# A minibinder against an AMP-binding enzyme C-terminal domain

The target was an AMP-binding enzyme C-terminal domain-containing protein from Agaricomycetes, possibly just one domain of it: MYNTGDIGKWREDGSLDHLGRIDDQVKIKGFRVELDGISAAMQSCPAVTGACAVLIGDELIGFYTPSSVDARSVQDAVCRILPWYSVPCKFLPIPALPLTKNGKIDKAELKSIALRQPAGL

The starting design was a 78-residue minibinder: SLILRRETRRLIREVEEFLAKYRDSVDEEEYKPDFNWLMVRIHPLLDKVEDDEELKKKAEEALRKMEEFLERAERNNQ

A model of the two together, with the target as the first chain:
Amino acid sequence: MYNTGDIGKWREDGSLDHLGRIDDQVKIKGFRVELDGISAAMQSCPAVTGACAVLIGDELIGFYTPSSVDARSVQDAVCRILPWYSVPCKFLPIPALPLTKNGKIDKAELKSIALRQPAGL
Amino acid sequence: SLILRRETRRLIREVEEFLAKYRDSVDEEEYKPDFNWLMVRIHPLLDKVEDDEELKKKAEEALRKMEEFLERAERNNQ
């Protein structure tokens, strides 16, 4: 459902009712998108062992490992599970997900990698 | 941009092919991956072809047809 000019509802992130999830929820053109849900959908593809979605501007980019898994298989799995507005526009294989010193996926490094890719136009 | 216009026209044809392929389908498992992948690609192009009014109208019409398809498929799936 589209917001037809109600900017206040657009700009309310709804996070006040959901205090533990603000950092993984993003809004894209009026739709609430859960980045962890995208990562889980990519990992539903049988051979995928790790996945992380990032948002750059209005573009959702899905990184997954191992790079031997065909991106179309990951794309198809995600497209079966999620609504279209939560589907990444790109699925990028990576040999290993970068980790911070705390062992968490390094999203800043993933965003840097994504910015080095061609725009795809 | 000539590349952008070509890609937009190709995507409009892909929508027409999708609508023909799934004309009588009500099975979400059949159409959903193709539907979602088309929608992901056509939405960003609408903002990028604003300087070509005729092409923008055709892209908006294709999007409207995809939305009408979904409404029909959901009604008939009940």

The target site comprised helical residues Gln75, Asp76, Cys79, Arg80, Ile81 and Trp84, strand residue Phe91, and loop residues Lys29, Leu82, Pro83, Val87, Pro88 and Cys89. The binder faced it with its second helix, through Lys32, Pro33, Asn36, Trp37, Met39, Val40, His43 and Asp47.

Nothing was measured: every structure and outcome here is a computer prediction. Each variant was made from, and compared with, the best design so far, called the current lead.

## Along the binder's second helix

Putting Asn36→Ser into the binder lowered predicted affinity. Asn36 had hydrogen-bonded to the backbone of target Cys79 and Leu82 while packing against Cys79 and Trp84. Serine kept the packing but lost the bonds, probably because its hydroxyl cannot reach as far as an asparagine amide.

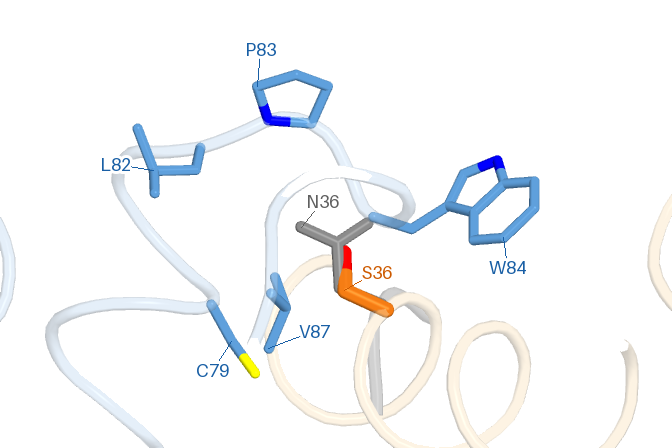
Asn36→Ser near target Cys79, Leu82 and Trp84, with the old side chain in gray, the new one in orange and the target's residues in blue. These views use one predicted model apiece and draw its polar contacts as dashes; a bond that most other predictions lack is treated as absent in the text.

With Glu29→Ser in place, the binder was predicted to roughly match the current lead. Both side chains only grazed target Arg80, so the glutamate's negative charge had apparently contributed little.

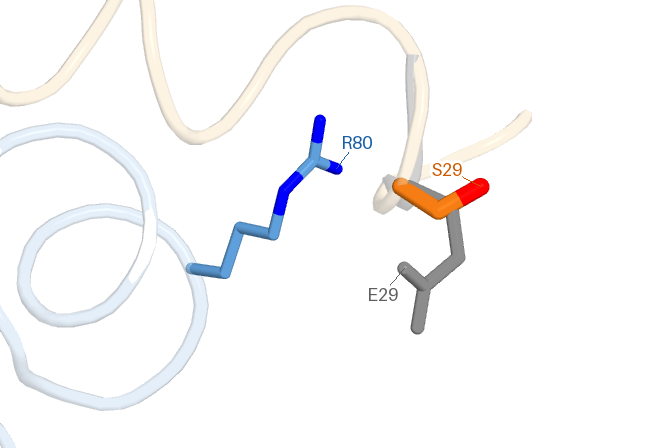
Glu29→Ser beside target Arg80.

As for Val40→Phe with Asp47→Glu, predicted binding got far worse, and no reliable complex emerged. Binder Val40 had nestled against target Trp84, Val87 and Cys89, while Asp47 had formed a salt bridge with target Lys29. A phenyl ring may have overfilled the valine's space, but the longer acid could also have contributed.

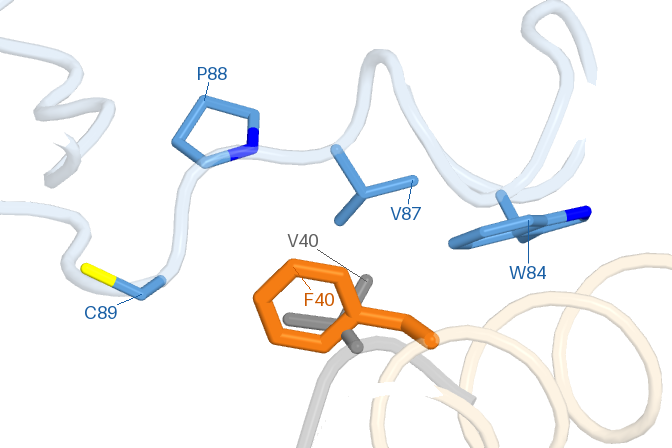
Val40→Phe with target Trp84, Val87, Pro88 and Cys89.

## Around target Cys79 and Arg80

Benchmarked against the current lead, the Lys32→Tyr variant ranked lower for predicted binding. Tyrosine still lay against target Arg80 but lost the lysine's hydrogen bond to that residue's backbone. A new contact between binder Pro33 and target Cys79 evidently did not compensate.

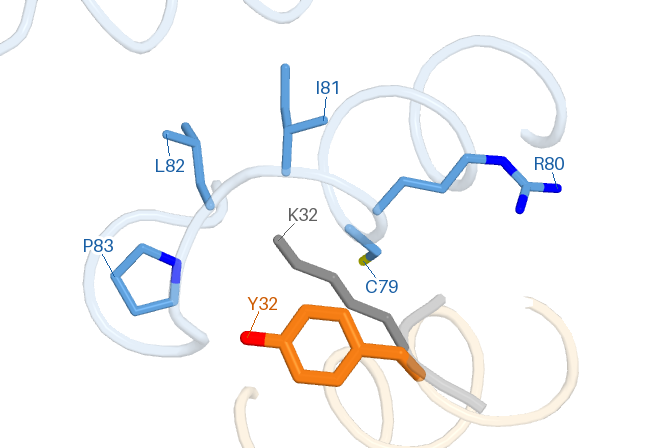
Lys32→Tyr near target Cys79, Arg80 and Ile81.

Assessed next, Lys32→Asp was predicted to underperform the current lead by a wide margin. The binder found no dependable placement. Backbone carbonyls exposed at the end of a helix suit a positively charged donor such as lysine, whereas aspartate is short, negative and unable to donate.

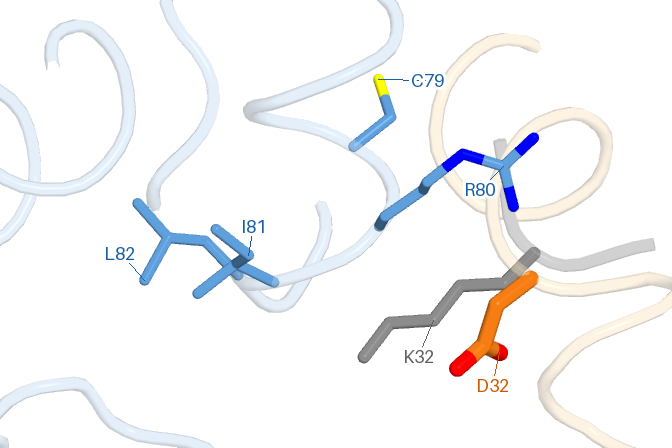
Lys32→Asp near target Arg80, Ile81 and Leu82.

Once Lys32→Thr and Trp37→Phe were made, the modelled interaction was severely undermined, leaving the docking uncertain. Binder Trp37 had spread across target Gln75, Cys79, Val87, Cys89 and Phe91. A smaller ring would cover less of this mostly nonpolar patch, and threonine lacks lysine's reach, but the two effects could not be separated.

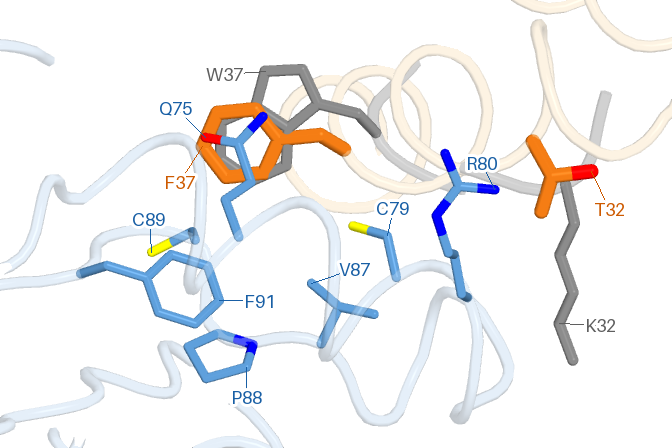
Trp37→Phe and Lys32→Thr with target Gln75, Cys79, Arg80, Val87, Cys89 and Phe91.

When Lys32→Phe went into the binder, predicted affinity fell steeply. The ring merely brushed target Cys79, Arg80 and Leu82, the hydrogen bond disappeared, and binder Trp37 lost its contact with target Cys89. Phenylalanine fared worse than tyrosine, perhaps because it offers nothing polar to this polar corner.

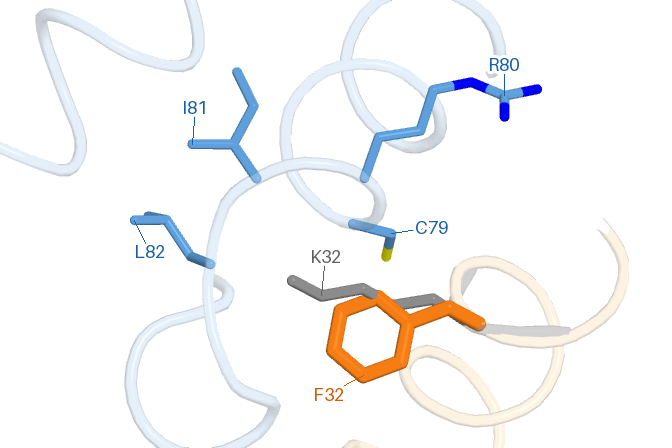
Lys32→Phe near target Cys79, Arg80 and Leu82.

With Pro33→Tyr in place, the binder was predicted to fall far short of the current lead. The compact proline had rested on target Arg80, whereas the variant gave no trustworthy pose. There may have been too little room for a large ring against the target helix.

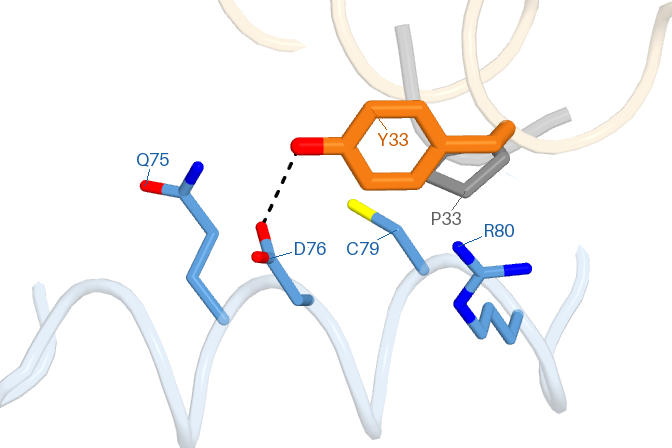
Pro33→Tyr with target Gln75, Asp76, Cys79 and Arg80.

When it came to Asn36→Tyr, predicted binding got much worse. No convincing complex remained to inspect. The bulky ring probably could neither fit between target Cys79 and Trp84 nor reproduce the amide's backbone bonds.

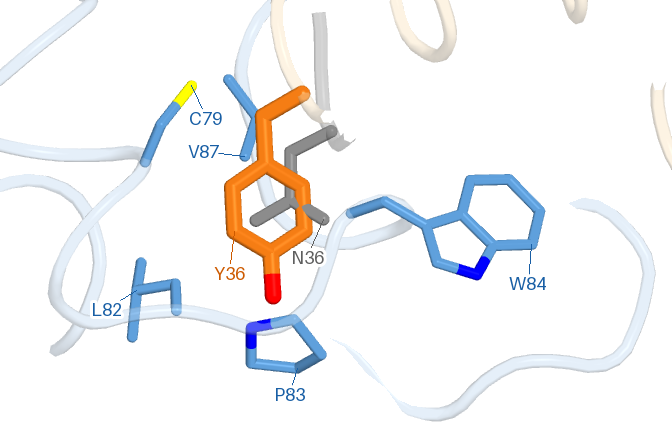
Asn36→Tyr near target Cys79, Leu82 and Trp84.

## The edges of the interface

Set against the current lead, the variant with Leu4→Gln and Glu29→Asp ranked about equally for predicted binding. Binder position 4, in the first helix, had no lasting target contact with either residue. Binder Asp29 gained a hydrogen bond to target Arg80 involving backbone atoms, without evident benefit.

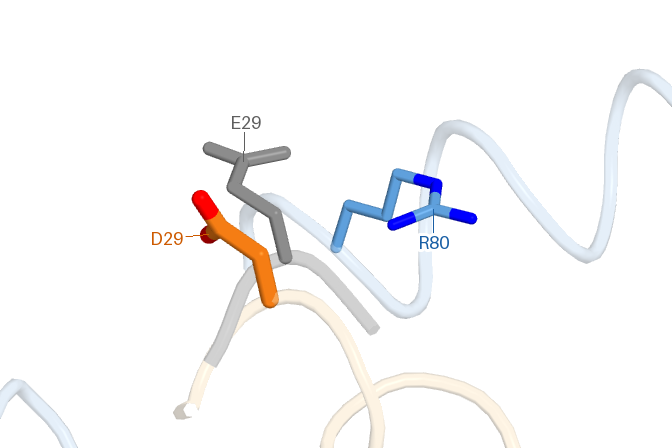
Glu29→Asp beside target Arg80.

Assessed alone, Glu29→Trp was predicted to perform much like the current lead. Tryptophan packed against target Arg80, and a backbone-mediated hydrogen bond again appeared. With small, acidic and aromatic residues all faring alike, extra contact at this edge seemed to count for little. The starting design remained the lead.

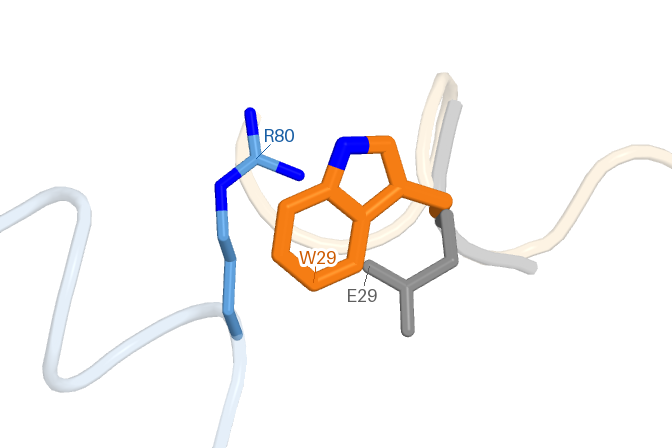
Glu29→Trp beside target Arg80.

Once Pro44→Leu was made, the predicted interaction was strengthened, and this variant became the current lead. Binder Pro44 had only skimmed target Lys29; leucine instead packed against target Cys89, and binder Pro33 gained contact with target Cys79. Proline lacks the backbone NH that normally bonds within a helix, so its removal may also have helped the second helix sit better.

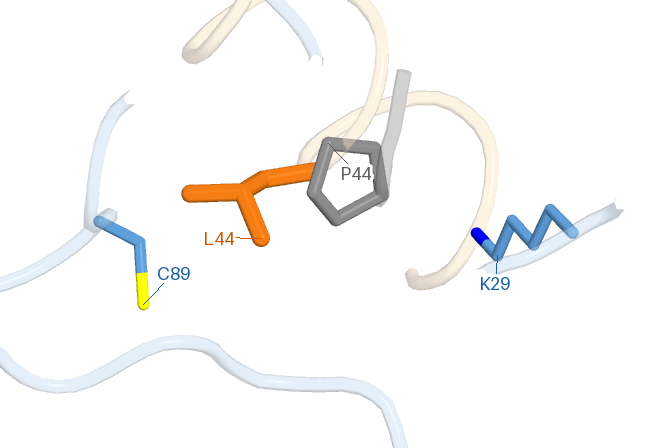
Pro44→Leu with target Lys29 and Cys89.

## The face against target Trp84

Putting Asn36→Ile into the new lead sharply lowered predicted affinity, and the binder's position became uncertain. Isoleucine is close to asparagine in size, but it is branched and its side chain cannot hydrogen-bond. It would probably leave the backbone of target Cys79 and Leu82 without a partner.

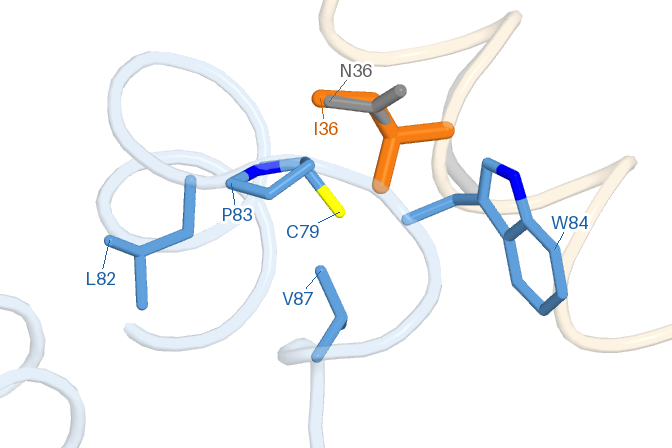
Asn36→Ile, laid onto the earlier design's pose, near target Cys79, Leu82 and Trp84.

With Asn36→Thr and Trp37→Ser in place, the binder was predicted to trail the current lead badly. No credible pose emerged. The pair removed both the amide that bonded to the target backbone and the indole that covered the Val87, Cys89 and Phe91 patch, so either loss could have been responsible.

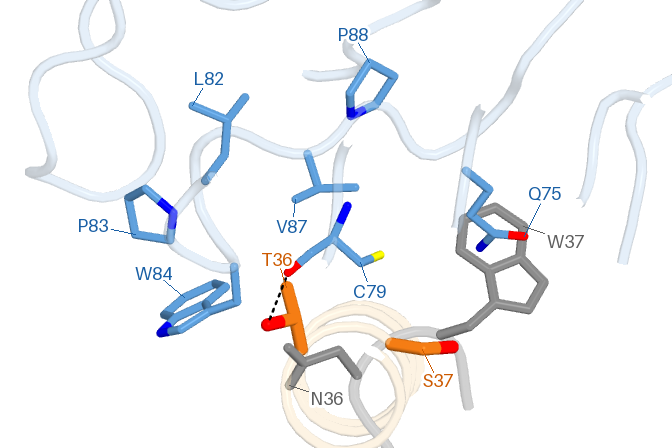
Asn36→Thr and Trp37→Ser with target Gln75, Cys79, Leu82, Trp84 and Val87.

As for Asn36→Ser with Asp47→Pro, predicted binding got worse. Serine again kept its packing without the backbone bonds, and proline gave up the salt bridge to target Lys29. Binder Leu44 picked up target Glu59, while binder Pro33 left target Cys79. Because serine alone had already been unfavorable, the salt bridge's worth remained unclear.

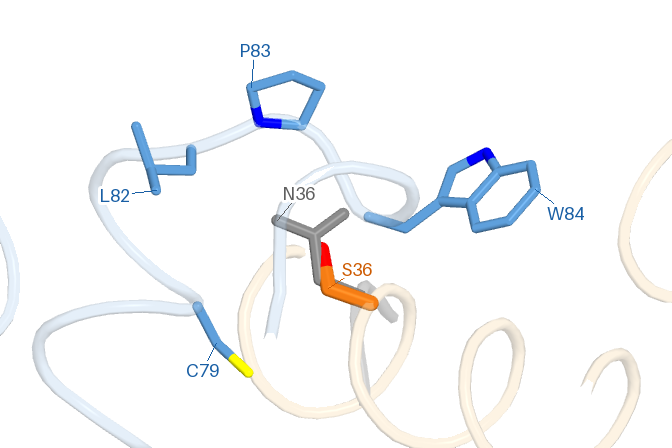
Asn36→Ser near target Cys79, Leu82, Pro83 and Trp84.

## The periphery and the first helix

Benchmarked against the current lead, the variant with Glu29→Ala and Leu44→Val ranked higher for predicted binding, and both mutations were carried forward. Binder Glu29 had held no persistent target contact in the lead, and alanine just grazed target Arg80. Valine touched target Cys89 more lightly than leucine had. These contacts did not explain the gain, and neither mutation was tested alone. They did suggest that close packing on Cys89 was not essential at position 44.

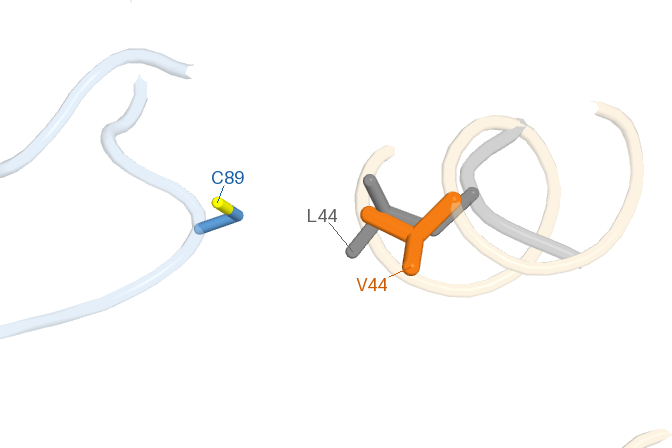
Leu44→Val beside target Cys89.

Assessed on this new lead, Lys21→Arg was predicted to perform about the same and was not kept. It exchanged one positive side chain for another in the binder's first helix, where neither engaged the target consistently.

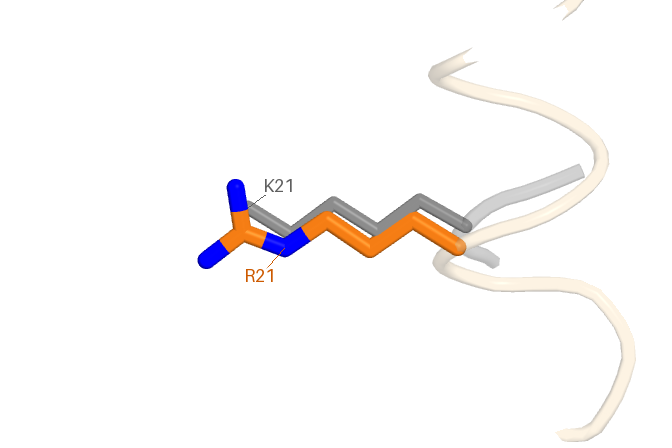
Lys21→Arg, with no target residue close enough to draw.

Once Ile12→Val was made, the predicted interaction was essentially preserved, so the lead stood. Neither residue at this first-helix position kept contact with the target, and the binder apparently tolerated losing one methyl group.

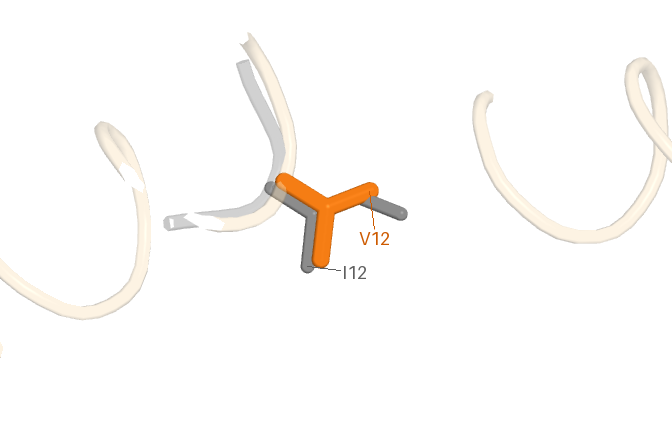
Ile12→Val, with no target residue close enough to draw.

## The final complex

The best design overall carried Glu29→Ala and Pro44→Val relative to the start: SLILRRETRRLIREVEEFLAKYRDSVDEAEYKPDFNWLMVRIHVLLDKVEDDEELKKKAEEALRKMEEFLERAERNNQ

It ranked far above the starting design for predicted binding, and its interface was modelled with confidence. Binder Lys32 now hydrogen-bonded to the backbone of target Ile81, Asn36 added a bond to the backbone of target Trp84, and Pro33 rested on both Cys79 and Arg80.

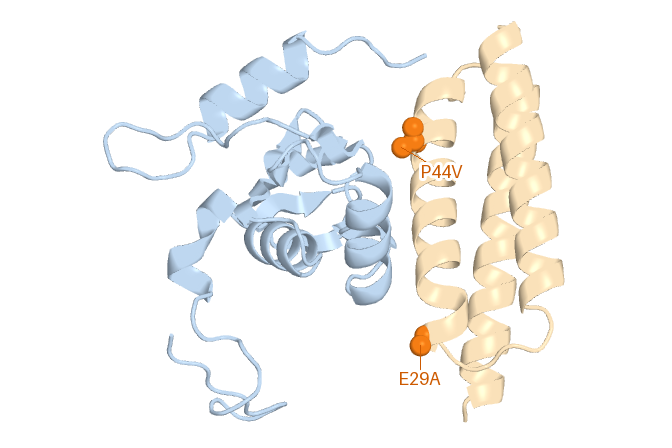
The whole final complex, with the target in pale blue, the binder in pale orange and side chains that differ from the start as orange spheres.

## What this target wants

The predictions favored hydrogen-bond donors that reach the target backbone from Cys79 to Trp84: asparagine at binder position 36 and a long, positive lysine at 32. Every variant that replaced either lost predicted affinity, and shorter, aromatic or purely nonpolar substitutes looked like poor choices. Position 33 favored compact proline over tyrosine.

The modelled hydrophobic contact came from binder Trp37 across target Cys79, Val87, Cys89 and Phe91, with Val40 beside it and Met39 and His43 on target Trp84. Binder Asp47 paired with target Lys29. Shrinking 37, enlarging 40 or altering 47 looked risky, though these were only tried alongside other mutations, and 39 and 43 were never varied.

At binder position 44, the predictions favored an aliphatic residue, leucine or valine, over proline. Position 29 tolerated varied chemistry, and the first-helix mutations made little difference. Overall, the models favored keeping the central donors and packing intact while adjusting the helix around them.